Biochemist: A surface of β-strands and loops that mixes greasy side chains with amides and charges poses a problem: how do you cover the nonpolar parts without leaving polar groups unpaired? That is the site on our target, a gamma-butyrobetaine hydroxylase-like N-terminal domain-containing protein from Ignavibacteriota.

The target reads: MKPVQIRVIDKKKLFIKWDDETESEIGLEKLRKRCPCATCLAEREKQSKSYIPILNENEVKIININQVGNYAITVTWKDGHNTGIYEYPFLKKLADEK

The starting nanobody reads: QVQLAESGGGLVQAGGSLRLSCAASGRTSSLRNMGWFRQAPGKERDFVAGITLSDGRKYYADSVKGRFTITRDNYKNTLYLQMDSLKPEDTAVYYCKGLGYDSSEDVWDFVWGQGTLVTVSS

Modelled complex:
Amino acid sequence: MKPVQIRVIDKKKLFIKWDDETESEIGLEKLRKRCPCATCLAEREKQSKSYIPILNENEVKIININQVGNYAITVTWKDGHNTGIYEYPFLKKLADEK
Amino acid sequence: QVQLAESGGGLVQAGGSLRLSCAASGRTSSLRNMGWFRQAPGKERDFVAGITLSDGRKYYADSVKGRFTITRDNYKNTLYLQMDSLKPEDTAVYYCKGLGYDSSEDVWDFVWGQGTLVTVSS
């Protein structure tokens, strides 16, 4: 499945309409906290399992989205972070998690 | 509201060349990315080449590197795909794809053209 439209809703959620007419929503804090780039993964591995990251407004505001091939998007956050490549199956997985 | 229209497809012998065009019309100032995809009969659409409009960075699928060149004419809002050293495996419908952004609604739209057929005979 591939996205046909992506929208930010209420400054809190990423909405994705897929080409099979299904839809997904992902909280922006979750999207940022689950960033799949190597730097973010390394940071999470260094932290205790009880650590709860506090994200400021610039870390959870999207200012741009770019496509990567036919399989992923990158997200540019207002704080300048843009190194995460969110593959479409991963986005769907995040949306399906509680 | 961006419309994309492909042209330049046709029949060509292996080793030959074609140049595809994709004319963008409507709200073209919203475009952020453009690219080419292709679909062989019975297969999914595959990425061929793309360009980021802000900095001109280009991306190619491994299967076309060195043979295909993506370019853009900013003044005409037209995307090109120069295809050289064509092989029968390149036979497909070629689609132009765009990614538009409307900042007033925080909406990114993925837009497709209707496609142009390229047939490469052996």

Structural biologist: Every structure and binding outcome here is predicted, not measured. Numbering runs sequentially along each chain, without an antibody scheme. We compare each variant with the parent, the best design so far.

Biochemist: What does Asp109→Asn do in the binder's CDR3?

Structural biologist: Predicted binding is stronger, and this becomes the parent. The starting design has no reliable placement on the target, whereas Asn109 hydrogen-bonds to target Gln5. An amide can donate as well as accept hydrogen bonds, which may suit that partner better than a carboxylate.

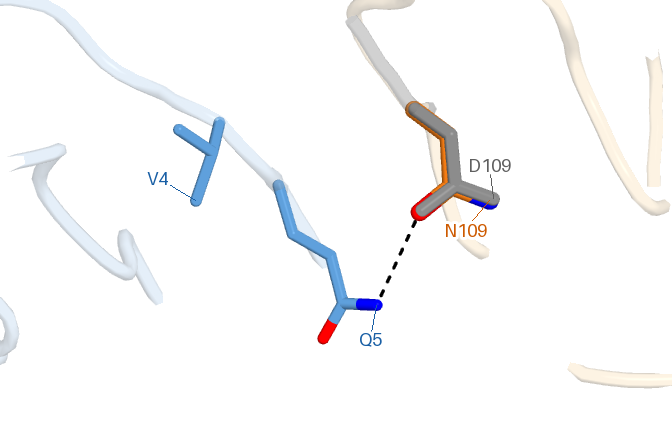
Asp109→Asn near target Val4 and Gln5, with the old side chain gray, the new one orange and target residues blue. Here and below, any dashes link polar atoms that lie close in one sampled model; the text goes by what most predictions agree on, which may be fewer bonds.

Biochemist: And Val107→Tyr, in the same loop?

Structural biologist: Computed binding drops sharply. Val107 rests against target Gln5 and Arg7, but with tyrosine the complex cannot be modelled confidently. The ring may be too bulky there, so valine stays.

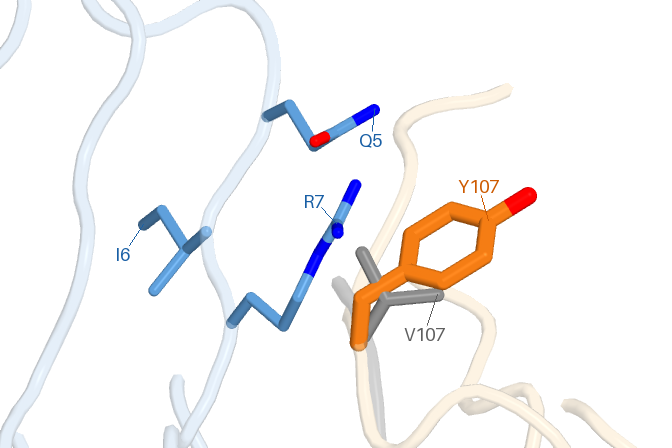
Val107→Tyr with target Gln5, Ile6 and Arg7.

Biochemist: How about its neighbor, Trp108→Ala?

Structural biologist: That scores below the parent. Tryptophan lies against target Ile6, Asn64 and Ile65; alanine keeps the main-chain hydrogen bond to Ile6 but packs only against Ile65. The interface also shifts: binder Phe47 and Tyr101 gain contacts, while Asn33, Phe37 and Lys97 lose some. The indole probably helps seat the whole binder.

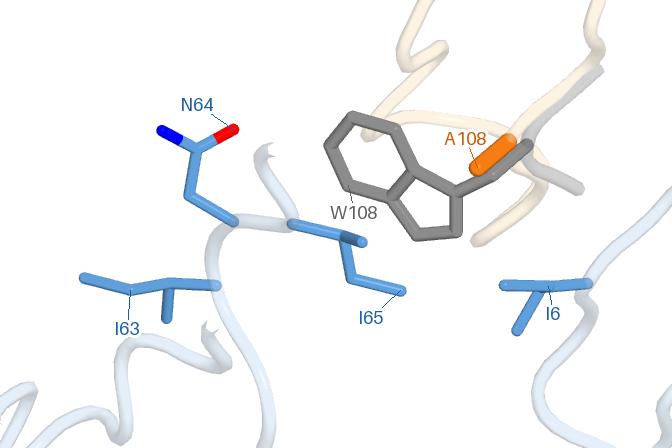
Trp108→Ala with target Ile6, Asn64 and Ile65.

Biochemist: What happens with Asp106→Asn?

Structural biologist: Predicted binding is essentially unchanged, and we keep aspartate. Both residues touch target Val8 and hydrogen-bond to it through the backbone, an interaction that needs no side-chain charge.

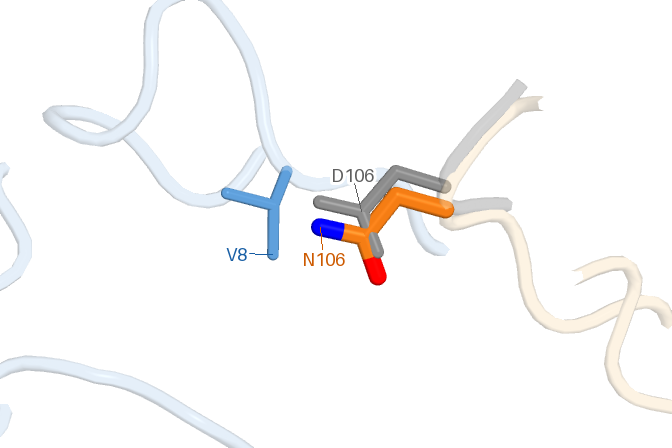
Asp106→Asn beside target Val8.

Biochemist: Further along CDR3, what about Phe110→Ile?

Structural biologist: The modelled interaction gets much weaker. Phe110 covers target Pro3, Val4 and Ile6 while pairing its backbone with Val4. Isoleucine yields no dependable complex, perhaps because a short, branched chain cannot cover that patch as a flat ring does.

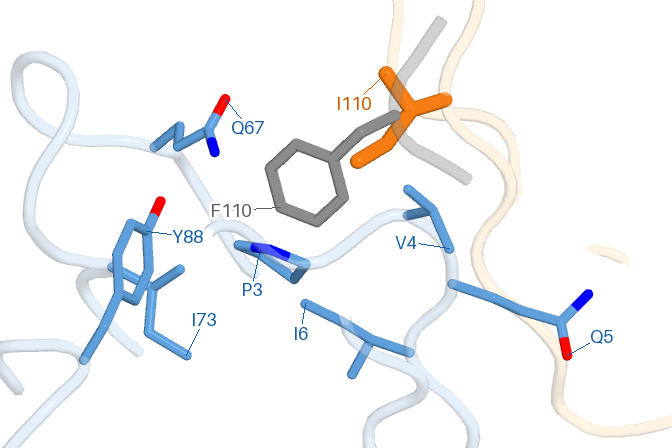
Phe110→Ile with target Pro3, Val4 and Ile6.

Biochemist: And Phe110→Met?

Structural biologist: It scores far below the parent, again without a settled position on the target. Methionine is hydrophobic and flexible, so greasiness alone seems insufficient. Phenylalanine stays.

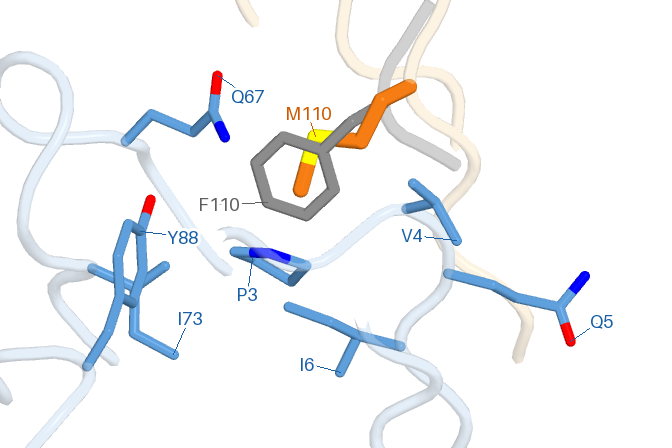
Phe110→Met with target Pro3, Val4 and Ile6.

Biochemist: What does Trp108→Thr give?

Structural biologist: Computed binding goes down steeply, and the docking becomes uncertain. A small, polar side chain presumably cannot replace the indole against target Ile6 and Ile65, though without a trustworthy structure I cannot say why it fares worse than alanine.

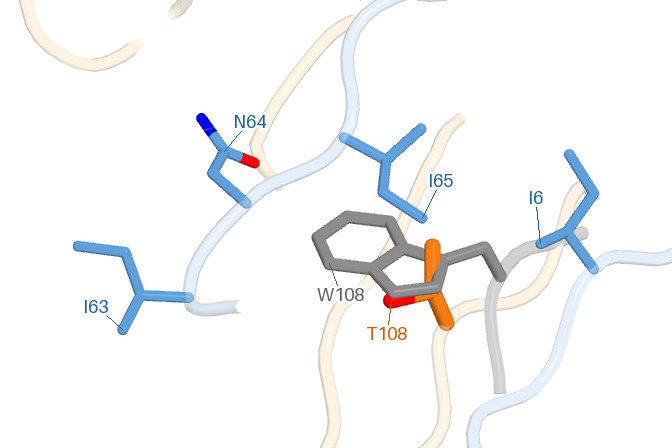
Trp108→Thr with target Ile6, Asn64 and Ile65.

Biochemist: Over in CDR1, how does Asn33→Ser do?

Structural biologist: It scores about level with the parent, so it isn't adopted. Asn33 packs against target Asn66 and hydrogen-bonds to it, while serine only grazes Asn66 and Gln67. Apparently asparagine's contacts contribute little overall.

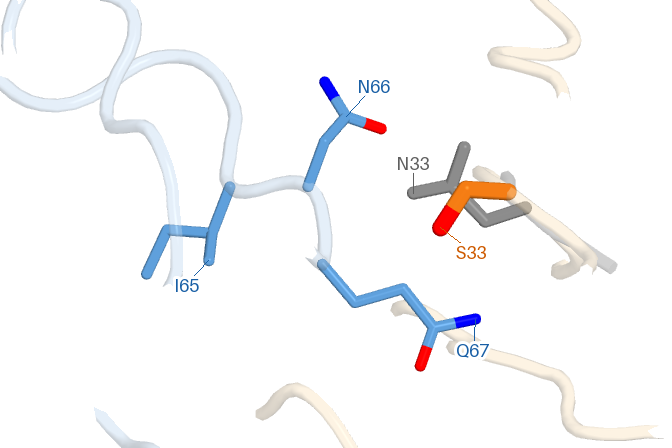
Asn33→Ser near target Asn66 and Gln67.

Biochemist: And Asn33→Gln?

Structural biologist: Predicted binding is much stronger, making this the new parent. Glutamine still lies against target Asn66, but its hydrogen bond goes to the backbone of Gln67. The extra methylene likely lets the amide reach a partner held more rigidly than a side chain.

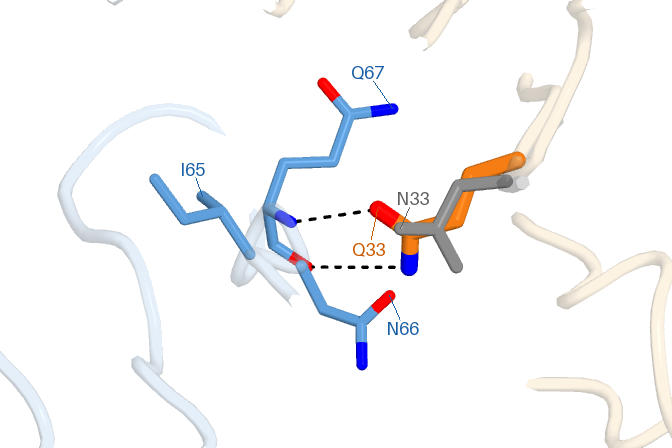
Asn33→Gln near target Asn66 and Gln67.

Biochemist: With Gln33 in place, what does Phe110→Tyr do?

Structural biologist: The modelled interaction weakens greatly. Tyrosine preserves the packing on target Pro3, Val4 and Ile6 and the backbone bond to Val4, and also touches Gln67. Those contacts don't explain the drop, although burying a hydroxyl without a partner could be costly.

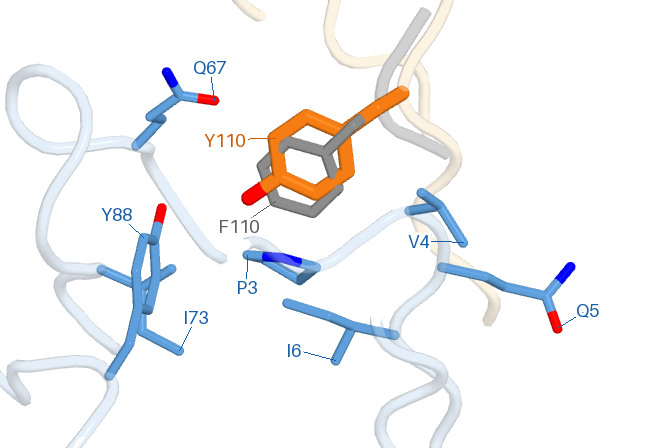
Phe110→Tyr with target Pro3, Val4, Ile6 and Gln67.

Biochemist: What about Phe110→Met on this parent?

Structural biologist: Computed binding goes down, though less steeply than before. This time the complex is well defined, with methionine keeping phenylalanine's contacts and reaching target Gln67. I infer that a rigid, nonpolar ring fits the patch best, so Phe110 remains.

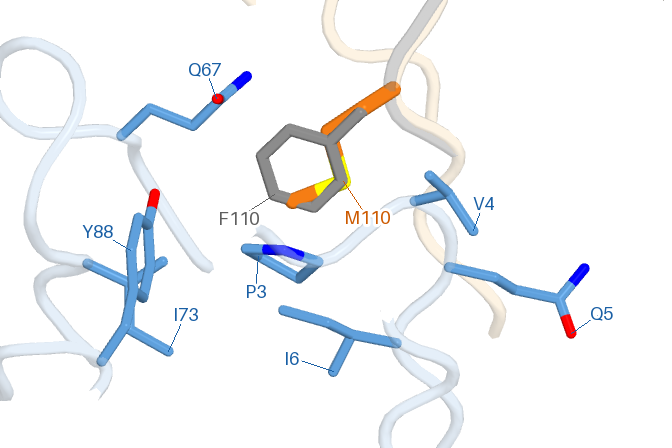
Phe110→Met with target Pro3, Val4, Ile6 and Gln67.

Biochemist: And Val107→Tyr in this background?

Structural biologist: It scores far below the parent. Tyrosine packs against target Gln5 and Arg7, as valine does, and adds a hydrogen bond to Gln5, but binder Asn109 loses its own bond to that residue. The larger side chain may be displacing a useful interaction.

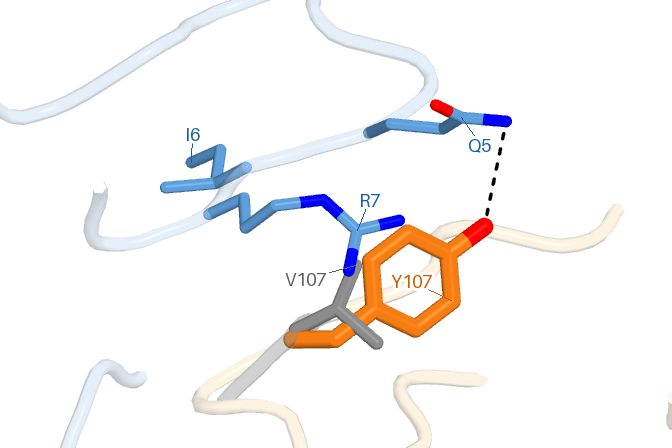
Val107→Tyr with target Gln5, Ile6 and Arg7.

Biochemist: How does Asp106→Glu fare?

Structural biologist: Computed binding holds steady, and aspartate stays. Glutamate retains the packing and backbone bond with target Val8 and adds a salt bridge to Lys61. That ion pair may gain little over contact with water.

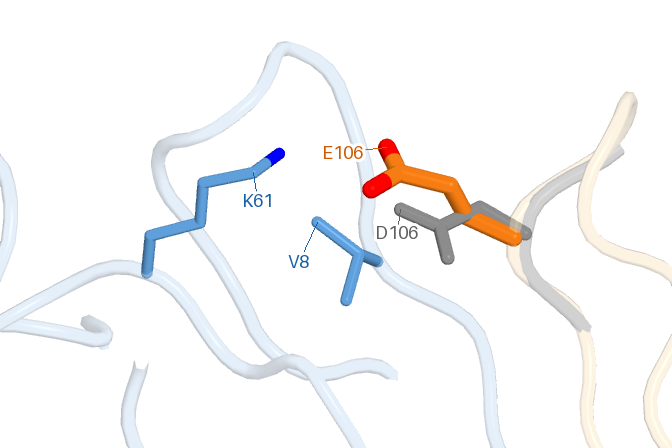
Asp106→Glu with target Val8 and Lys61.

Biochemist: Back in CDR1, what about Gln33→Thr?

Structural biologist: Predicted binding is far weaker. Threonine only brushes target Asn66, and the hydrogen bond to the Gln67 backbone disappears. Like serine and asparagine, it seems too short to make that bond, so we keep glutamine.

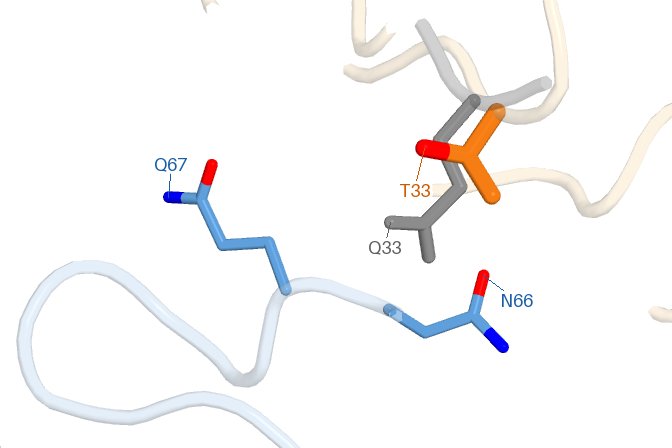
Gln33→Thr near target Asn66 and Gln67.

Biochemist: What does Trp108→Phe do?

Structural biologist: The modelled interaction gets much weaker. In this parent, tryptophan spans target Ile6, Val8, Ile62, Asn64 and Ile65. Phenylalanine keeps the backbone bond to Ile6 but packs only against Asn64 and Ile65, and a new backbone hydrogen bond between binder Glu105 and target Arg7 doesn't compensate. The full breadth of the indole appears to matter.

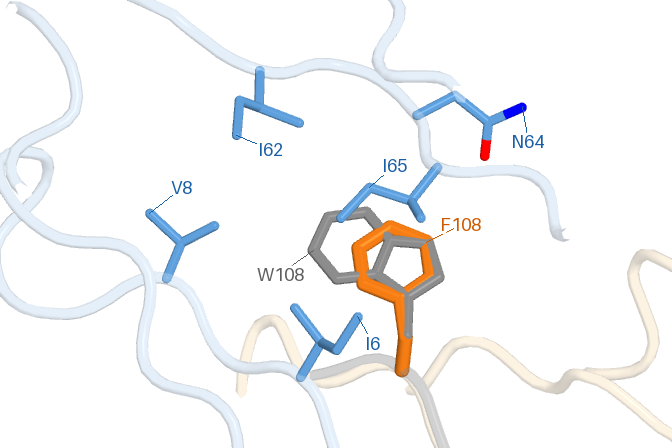
Trp108→Phe with target Ile6, Val8, Ile62, Asn64 and Ile65.

Biochemist: And Lys97→Gln, at the base of CDR3?

Structural biologist: Computed binding goes up, and the mutation is kept. Lysine both packs against target Gln67 and hydrogen-bonds to it, while glutamine keeps just the hydrogen bond. The contacts don't account for the gain, but a neutral amide may be easier to shield from water than a charged amine.

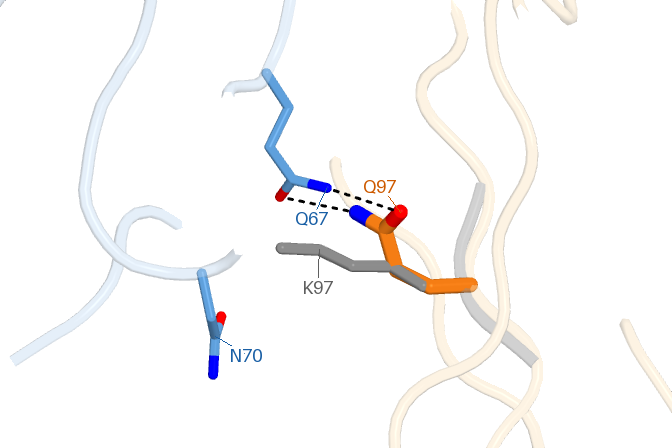
Lys97→Gln with target Gln67 and Asn70.

Biochemist: Which design comes out on top?

Structural biologist: The one carrying Asn33→Gln + Lys97→Gln + Asp109→Asn. Its predicted binding is far stronger than the starting design's, and its interface is modelled with confidence.

Its sequence is: QVQLAESGGGLVQAGGSLRLSCAASGRTSSLRQMGWFRQAPGKERDFVAGITLSDGRKYYADSVKGRFTITRDNYKNTLYLQMDSLKPEDTAVYYCQGLGYDSSEDVWNFVWGQGTLVTVSS

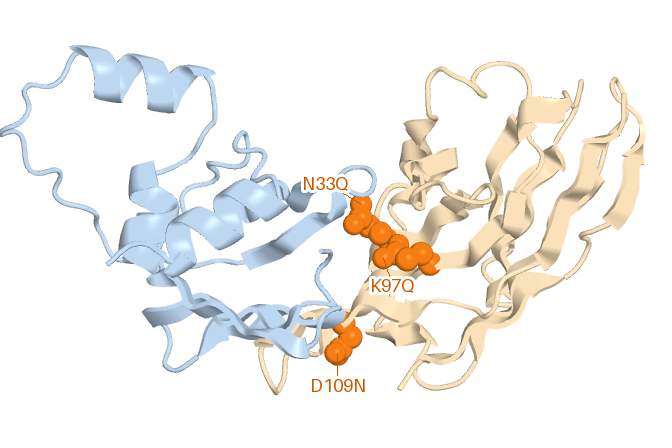
The final complex, with the target pale blue, the binder pale orange and the side chains that differ from the start as orange spheres.

Biochemist: So what does this target want from a binder?

Structural biologist: The predictions favor a CDR3 that runs alongside the target's strand, with binder residues 106, 108 and 110 pairing backbones with Val8, Ile6 and Val4. They favor tryptophan's broad ring at 108, phenylalanine at 110 and compact valine at 107, while 106 accepts aspartate, asparagine or glutamate.

Around that core, they favor neutral amides: binder Asn109 for target Gln5, Gln97 for Gln67, and Gln33 for the Gln67 backbone. Other modelled contacts, untested by mutation, include binder Phe37 and Phe47 against target Gly69, and salt bridges from binder Glu44 and Glu105 to target Lys2 and Arg7.

The predictions argue against smaller residues at 108, aliphatic chains or tyrosine at 110, tyrosine at 107, shorter side chains at 33, and the original charges at 97 and 109.